Target, the HicB-like antitoxin domain-containing protein from unclassified Euryarchaeota: MKYRIVLEYDPATRHYTATVPGLPGLILDAKSEKEAVKLAREGIALYLEELSAVPRQGSRGPSEPLRAKILTVDV

Starting binder, an antibody Fv: VH: DVQLVESGGGLVQPGGSRKLSCSASGFTFSLYTMHWVRQAPEKGLEWVAYISQDGSDKYYADTVKGRFTISRDDPKNTLFLQMTSLRSEDTAMYYCVRSNKFYIQIDPIFWGQGTTLTVSS VL: DIVMTQATSSVPVTPGESVSISCRSSKSLENRFGFNLLYWFLQRPGQSPQLLIYRASNRASGVPDRFSGSGSGTAFTLTISRLEAEDVGVYYCMQGLEDRWTFGAGTKLELK

Predicted structure:
């Protein structure tokens, strides 16, 4: 399963925030992009195991802010 | 069914060593952060140690730092606490505690049954 | 370390009444996403602790709606309406803002 993640850098904390469209409440705090991808895989797997969630339809992604990055992870 | 079953407690002499185990079942163990929390007789809860999902981060209470080591064996679904230089104040019920750090609407914390360690001459 | 304070150590109670238990932290438990990382546990006599409330106000699975959590920042309250005899035990608050958890000293509810 492939999931898109929205990655956003917070200069105040020097951390990244990752969110997953269609998986509400899955918010990830990471020190690097590499850690963000790793935590996203773990968080998505946990979300699906615990909630048995059907991902929300992501037919329209959020507007991309200038400081945000969209990545794709395989889970 | 989620289960956490601690073992390895019992009676040990001061200065001795003991390794506690926590056997996990009913969930994918590698997805969760783990803690040890202890409770001395008729006392409150005291956090002891933490280990991240991949084992790369470990933290200890100041009262046990240098004497206790937390570890995990994910293929065996087992959490460990290696204890050395045991003191009478380490006498407690030891709980294995599963947690996650995600803000999803599920229970983030699950407690084990506990195992009793008694450090006495 | 973040200090968690439960000022009341024991509350004698009668079934049917409403009871509130307070918890304060030495620093704000609100993280940068706006979540208050405060947890409530109940330890009934002879049992392991069980999760009642997570992130200040969310009831854990199977917890009756007579339990409610409120508060933010440094001040939090657990409220039990229409208390039942099975609700006796020790209530602990805990901060999960850091991986190095800290607990309040506990508040014991006991029948009069």
């Amino acid at each position: 399963m492939k999931y898109r993640i929205v990655l956003e850098y917070d200069p105040a904390t020097r951390h990244y925030t990752a969110t997953v469209p269609g998986l509400p409440g899955l918010i990830l705090d990471a020190k690097s992009e590499k850690e963000a991808v790793k935590l996203a895989r773990e968080g998505i797997a946990l979300y699906l195991e615990e909630l048995s969630a059907v991902p929300r339809q992501g037919s329209r992604g959020p507007s991309e802010p200038l400081r945000a990055k969209i990545l794709t992870v395989d889970v | 069914d989620v289960q956490l079953v601690e073992s390895g407690g019992g009676l040990v002499q001061p200065g001795g060593s003991r390794k506690l185990s926590c056997s996990a079942s009913g969930f994918t163990f590698s997805l969760y952060t783990m803690h040890w929390v202890r409770q001395a007789p008729e006392k409150g809860l005291e956090w002891v140690a933490y280990i991240s999902q991949d084992g790369s981060d470990k933290y200890y209470a100041d009262t046990v730092k240098g004497r206790f080591t937390i570890s995990r064996d994910d293929p065996k679904n087992t959490l460990f606490l290696q204890m050395t230089s045991l003191r009478s104040e380490d006498t407690a019920m030891y709980y294995c505690v599963r947690s996650n750090k995600f803000y999803i609407q599920i229970d983030p914390i699950f407690w084990g049954q506990g195992t009793t360690l008694t450090v006495s001459s | 370390d973040i200090v968690m304070t439960q000022a009341t150590s024991s509350v004698p109670v009668t079934p049917g009444e409403s009871v509130s238990i307070s918890c304060r932290s030495s620093k704000s438990l609100e993280n940068r996403f706006g979540f208050n990382l405060l947890y409530w546990f109940l330890q009934r006599p002879g049992q392991s602790p069980q999760l009642l409330i997570y992130r200040a106000s969310n009831r854990a699975s199977g917890v009756p709606d007579r339990f409610s959590g409120s508060g933010s920042g440094t001040a939090f309250t657990l409220t039990i309406s229409r208390l039942e005899a099975e609700d006796v035990g020790v209530y602990y608050c805990m901060q999960g803002l850091e991986d190095r958890w800290t607990f309040g000293a506990g508040t014991k509810l006991e029948l009069k």

The site spans a helical face of the target, from K38 to L51, and neighbouring strands and loops. The heavy chain covers the helical face, mixing hydrophobic contacts with polar bonds to target K38, E42, E49 and E50. Light-chain CDR-L1 meets target D10, Y16, T17, I27 and D29.

All structures and changes in binding here are computed, not measured. Residues are numbered sequentially along each chain. Each variant is built on, and compared with, the current lead, which is initially the starting binder.

## Variant 1

In the computational model, does heavy-chain I106T tighten or loosen the complex?

Result: It loosens the modelled complex. Heavy-chain I106, in CDR-H3, rests against target E50 and L51, while threonine cannot be placed reliably. A smaller, more polar side chain probably covers this patch less well.

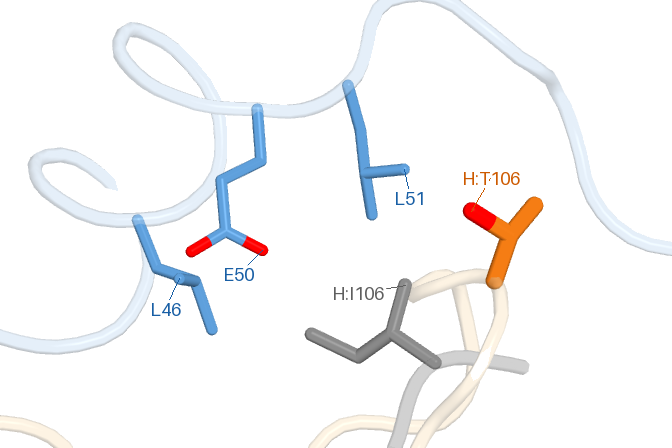
Heavy-chain I106T, with the old side chain in gray, the new one in orange and target L46, E50 and L51 in blue. These views use one predicted model apiece and draw its polar contacts as dashes; the description keeps to bonds found in a majority of the models.

## Variant 2

Would you expect heavy-chain N100W to destabilise the complex?

Result: Yes, the complex is likely destabilised. Both side chains touch target L46 from CDR-H3, but the variant loses the salt bridge between heavy-chain R98 and target E50. The bulky indole may push that charge pair apart.

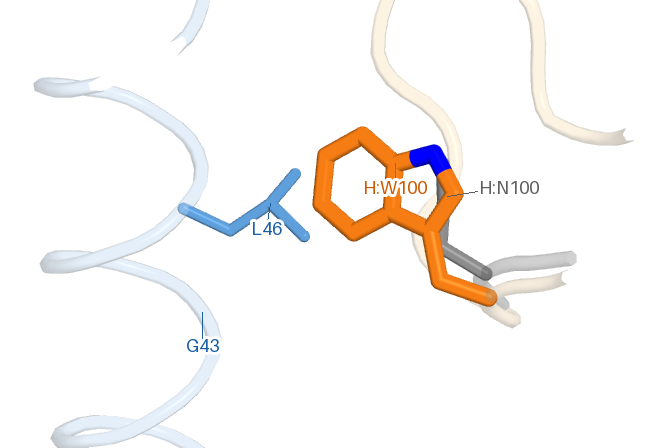
Heavy-chain N100W beside target G43 and L46.

## Variant 3

Would heavy-chain Y32A be a gain or a loss for binding?

Result: A large predicted loss. This CDR-H1 tyrosine lies against target L46 and hydrogen-bonds to target E50. Alanine's placement is uncertain, and it has neither the ring nor the hydroxyl for those jobs, which plausibly explains the drop.

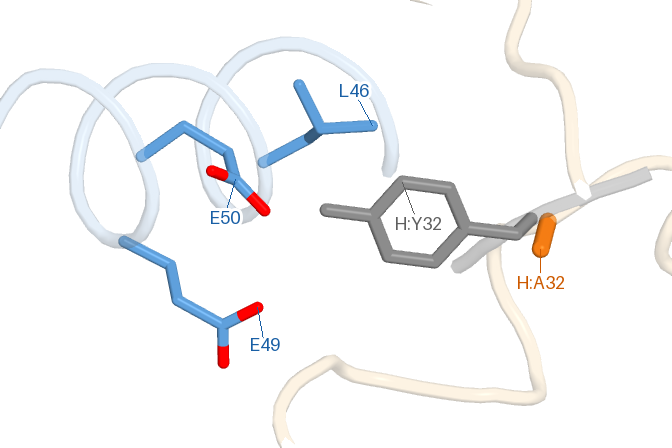
Heavy-chain Y32A, overlaid on the current lead's pose, with target L46, E49 and E50.

## Variant 4

Does heavy-chain L31I/I104L with light-chain R32H tighten or loosen the modelled complex?

Result: It is predicted to loosen it. In the current lead, heavy-chain L31 touches target E42, A45 and L46, and heavy-chain I104 touches target G25, L26 and Y47. Light-chain R32 forms salt bridges with target D10 and D29, and hydrogen bonds with target T17 and the Y16 backbone.

None of the replacements has a dependable position. Histidine, shorter and mostly neutral, seems a poor match for the acidic patch, but any of the three mutations could contribute.

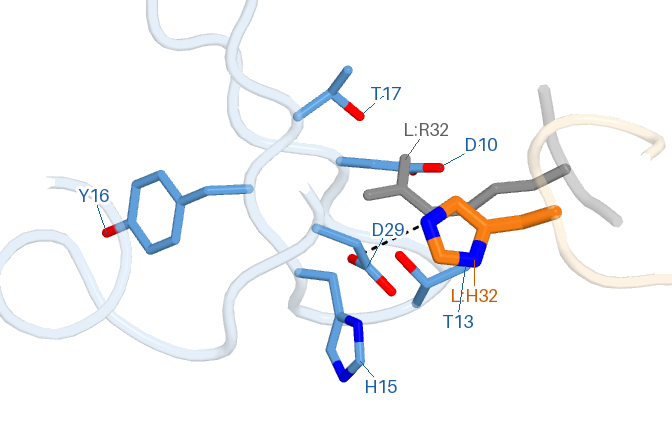
Light-chain R32H among target D10, Y16, T17 and D29.

## Variant 5

Is heavy-chain Y103D likely to destabilise the complex?

Result: Yes, lower stability is predicted. The CDR-H3 tyrosine leans on target I27, and the model leaves the aspartate's position unresolved. A small charged group is probably a poor partner for this hydrophobic loop residue.

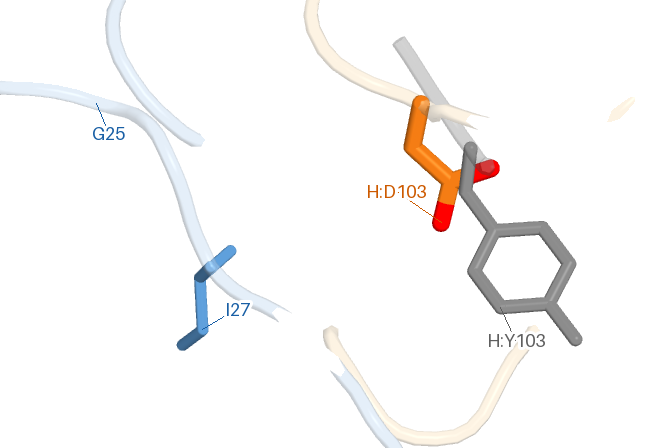
Heavy-chain Y103D near target G25 and I27.

## Variant 6

Would binding gain or lose from heavy-chain I106F?

Result: A predicted gain. Phenylalanine keeps the contacts with target E50 and L51 and also reaches target Y47, suggesting that a broad ring covers more of the helix. This variant becomes the current lead.

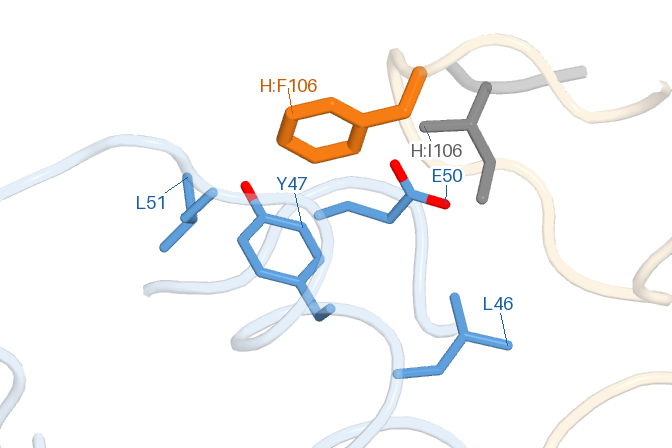
Heavy-chain I106F with target L46, Y47, E50 and L51.

## Variant 7

In the model, does heavy-chain F106W make the complex tighter or looser?

Result: The modelled complex tightens. Tryptophan meets the same target residues, Y47, E50 and L51, and neighbouring heavy-chain Q105 now also contacts target Y47. The larger ring may fill the patch better and help settle the loop. The current lead now carries heavy-chain W106.

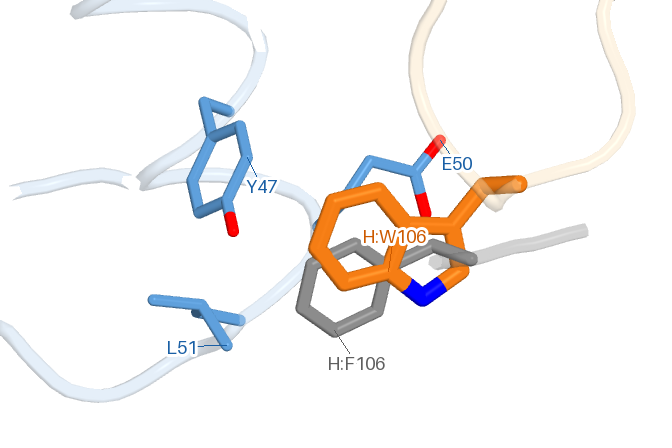
Heavy-chain F106W with target Y47, E50 and L51.

## Variant 8

Would you expect heavy-chain F102I to make the complex less stable?

Result: Yes, it is likely far less stable. From CDR-H3, heavy-chain F102 reaches between target L26 and L28 and the target's helical residues L39, E42, G43 and L46. Isoleucine finds no well-defined position. Hydrophobicity alone appears insufficient, and a flat ring may suit the space above the glycine.

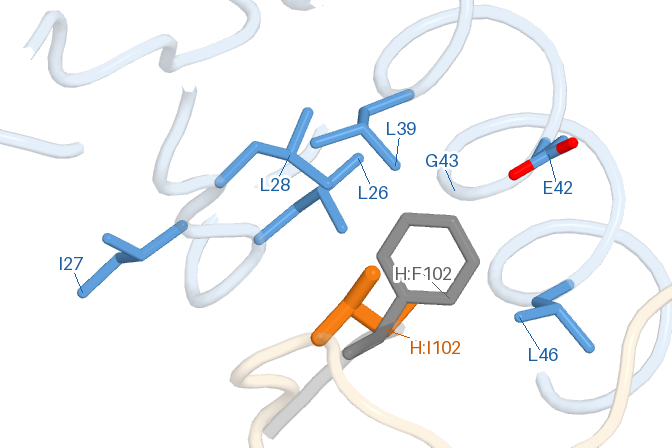
Heavy-chain F102I among target L26, L28, L39, E42, G43 and L46.

## Variant 9

Is heavy-chain F27N a gain or a loss for binding?

Result: A large computed loss. This CDR-H1 phenylalanine only grazes target E49, and asparagine cannot be located with confidence. Target contacts do not explain the drop; the ring may instead support the binder's own loop.

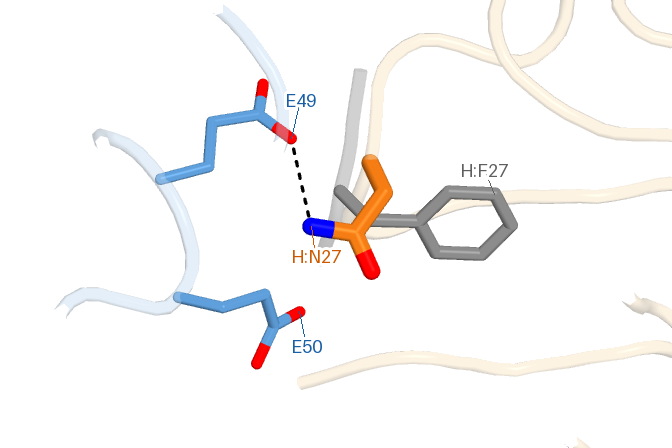
Heavy-chain F27N near target E49 and E50.

## Variant 10

Does heavy-chain F102N/Y103W/W106Y tighten or loosen the computed complex?

Result: The computed complex loosens greatly. Three CDR-H3 contacts change at once: heavy-chain F102 in its leucine-rich pocket, Y103 against target I27, where it also makes a backbone-to-backbone hydrogen bond, and W106 on target Y47, E50 and L51. The new positions are all uncertain. Polar asparagine in the pocket is a reasonable suspect, but its effect is not isolated.

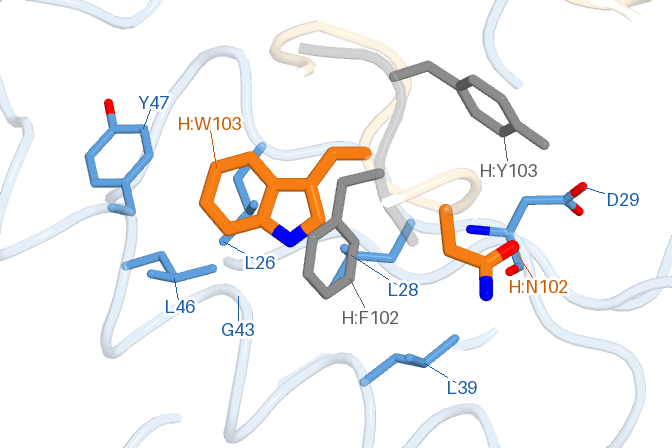
Heavy-chain F102N/Y103W with target L26, L28, D29, L39, G43, L46 and Y47.

## Variant 11

Should heavy-chain F27N/N100D with light-chain R32E destabilise the complex?

Result: Yes, strong destabilisation is predicted. No replacement is reliably placed. Heavy-chain F27N is already costly alone, and heavy-chain N100D adds charge where asparagine touches target L46. Light-chain R32E puts an acid where arginine bonds to target Y16, T17 and D29, possibly repelling the aspartate. Each mutation's share is unknown.

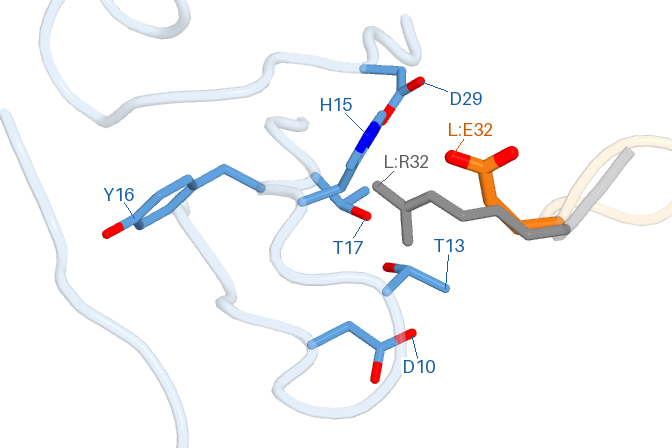
Light-chain R32E, overlaid on the current lead's pose, with target D10, Y16, T17 and D29.

## Variant 12

Would heavy-chain L31Y/F102S/Y103V bring a gain or a loss in binding?

Result: A large loss is expected. The original residues respectively contact the target helix around A45, the pocket around target G43, and target I27. Where their replacements sit is unclear. Removing two aromatic rings may sacrifice packing and the new tyrosine may crowd the helix, but these effects cannot be separated.

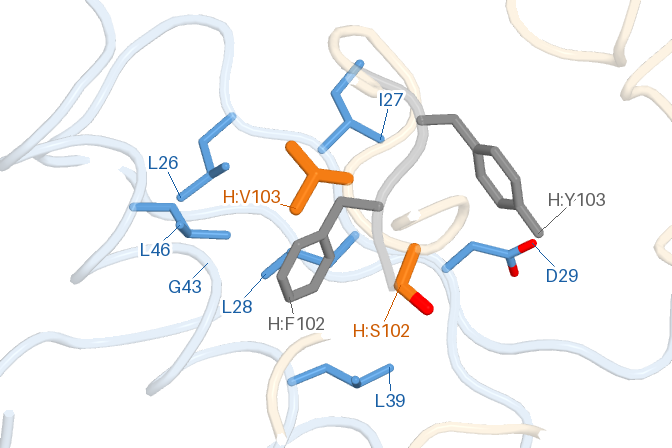
Heavy-chain F102S/Y103V with target L26, I27, L28, L39, G43 and L46.

## Variant 13

In the model, does heavy-chain F27A tighten or loosen the complex?

Result: The modelled complex is much looser. Alanine brushes target E49 just as phenylalanine does, yet heavy-chain Q105 loses its hydrogen bond and packing with target Y47. Together with variant 9, this suggests that the ring helps shape the binding surface indirectly.

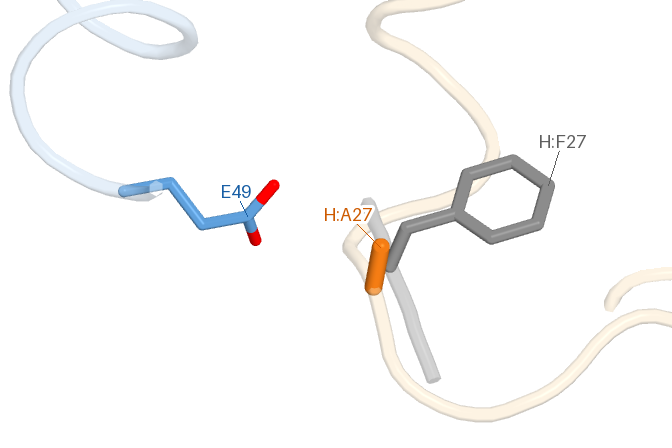
Heavy-chain F27A beside target E49.

## Variant 14

Would you expect heavy-chain P108Q to destabilise the complex?

Result: Yes, it is likely destabilised by a wide margin. The proline has no lasting target contact, whereas glutamine reaches target E50. However, heavy-chain F102 loses target L26, and heavy-chain Q105 loses its hold on target Y47. Proline's rigidity may keep CDR-H3 in a favourable shape.

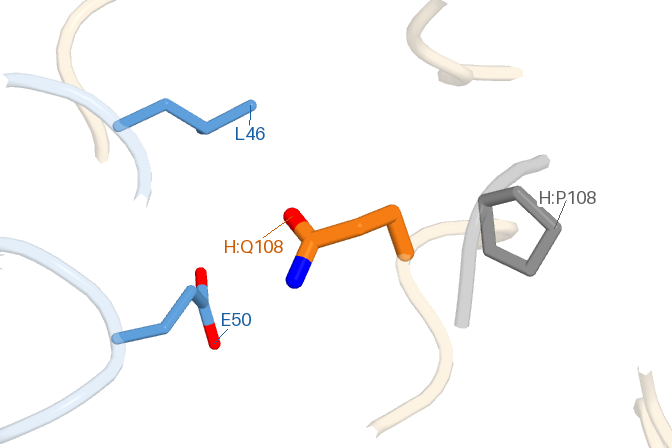
Heavy-chain P108Q near target L46 and E50.

## Variant 15

Would heavy-chain N100T/Q105P/D107P be a gain or a loss for binding?

Result: A predicted gain. Heavy-chain T100 keeps the contact with target L46. Heavy-chain P105 gives up the hydrogen bond to target Y47 but nestles against target G25 and Y47. Heavy-chain position 107 makes no consistent target contact before or after. Elsewhere, heavy-chain I104 gains target L46, while it and heavy-chain F102 both lose target L26.

The prolines may stiffen CDR-H3 in a suitable conformation, though no single mutation can be credited. All three join the current lead.

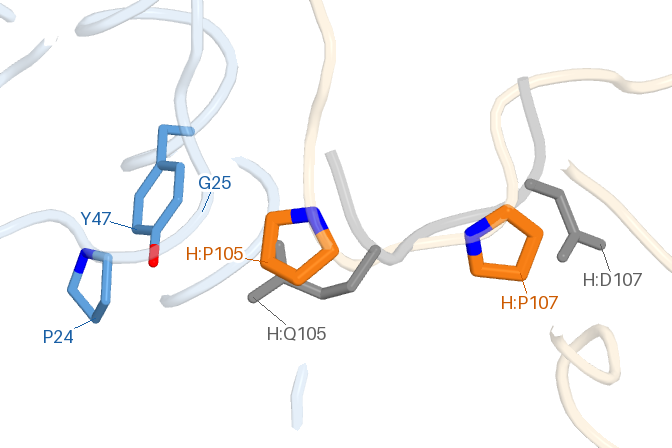
Heavy-chain Q105P/D107P with target P24, G25 and Y47.

## What this target wants

The best design overall carries heavy-chain N100T/Q105P/I106W/D107P. It is predicted to bind far better than the starting binder, with a confidently modelled interface.

Final sequence: VH: DVQLVESGGGLVQPGGSRKLSCSASGFTFSLYTMHWVRQAPEKGLEWVAYISQDGSDKYYADTVKGRFTISRDDPKNTLFLQMTSLRSEDTAMYYCVRSTKFYIPWPPIFWGQGTTLTVSS VL: DIVMTQATSSVPVTPGESVSISCRSSKSLENRFGFNLLYWFLQRPGQSPQLLIYRASNRASGVPDRFSGSGSGTAFTLTISRLEAEDVGVYYCMQGLEDRWTFGAGTKLELK

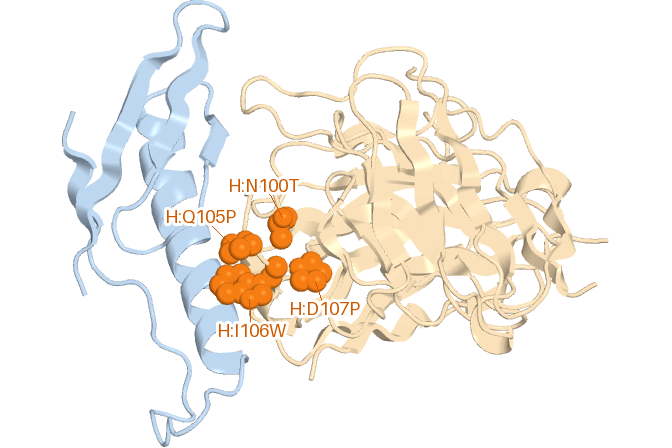
The whole final complex, with the target pale blue, the binder pale orange and side chains that differ from the start as orange spheres.

The predictions favour an aromatic CDR-H3. On the heavy chain, that means phenylalanine at 102 for the pocket around target G43, tyrosine at 103 along target I27, and a large ring at 106 over target Y47, E50 and L51, with tryptophan the best tried. In CDR-H1, they favour keeping heavy-chain Y32 against target L46. Light-chain R32 complements target D10 and D29, although it is never mutated alone.

Loop shape appears to matter too. The predictions favour retaining heavy-chain F27 and P108 despite their scant target contact, and adopting heavy-chain T100, P105 and P107 as a set. They disfavour smaller or charged replacements for the contacting aromatics, tryptophan at heavy-chain 100, and threonine at heavy-chain 106.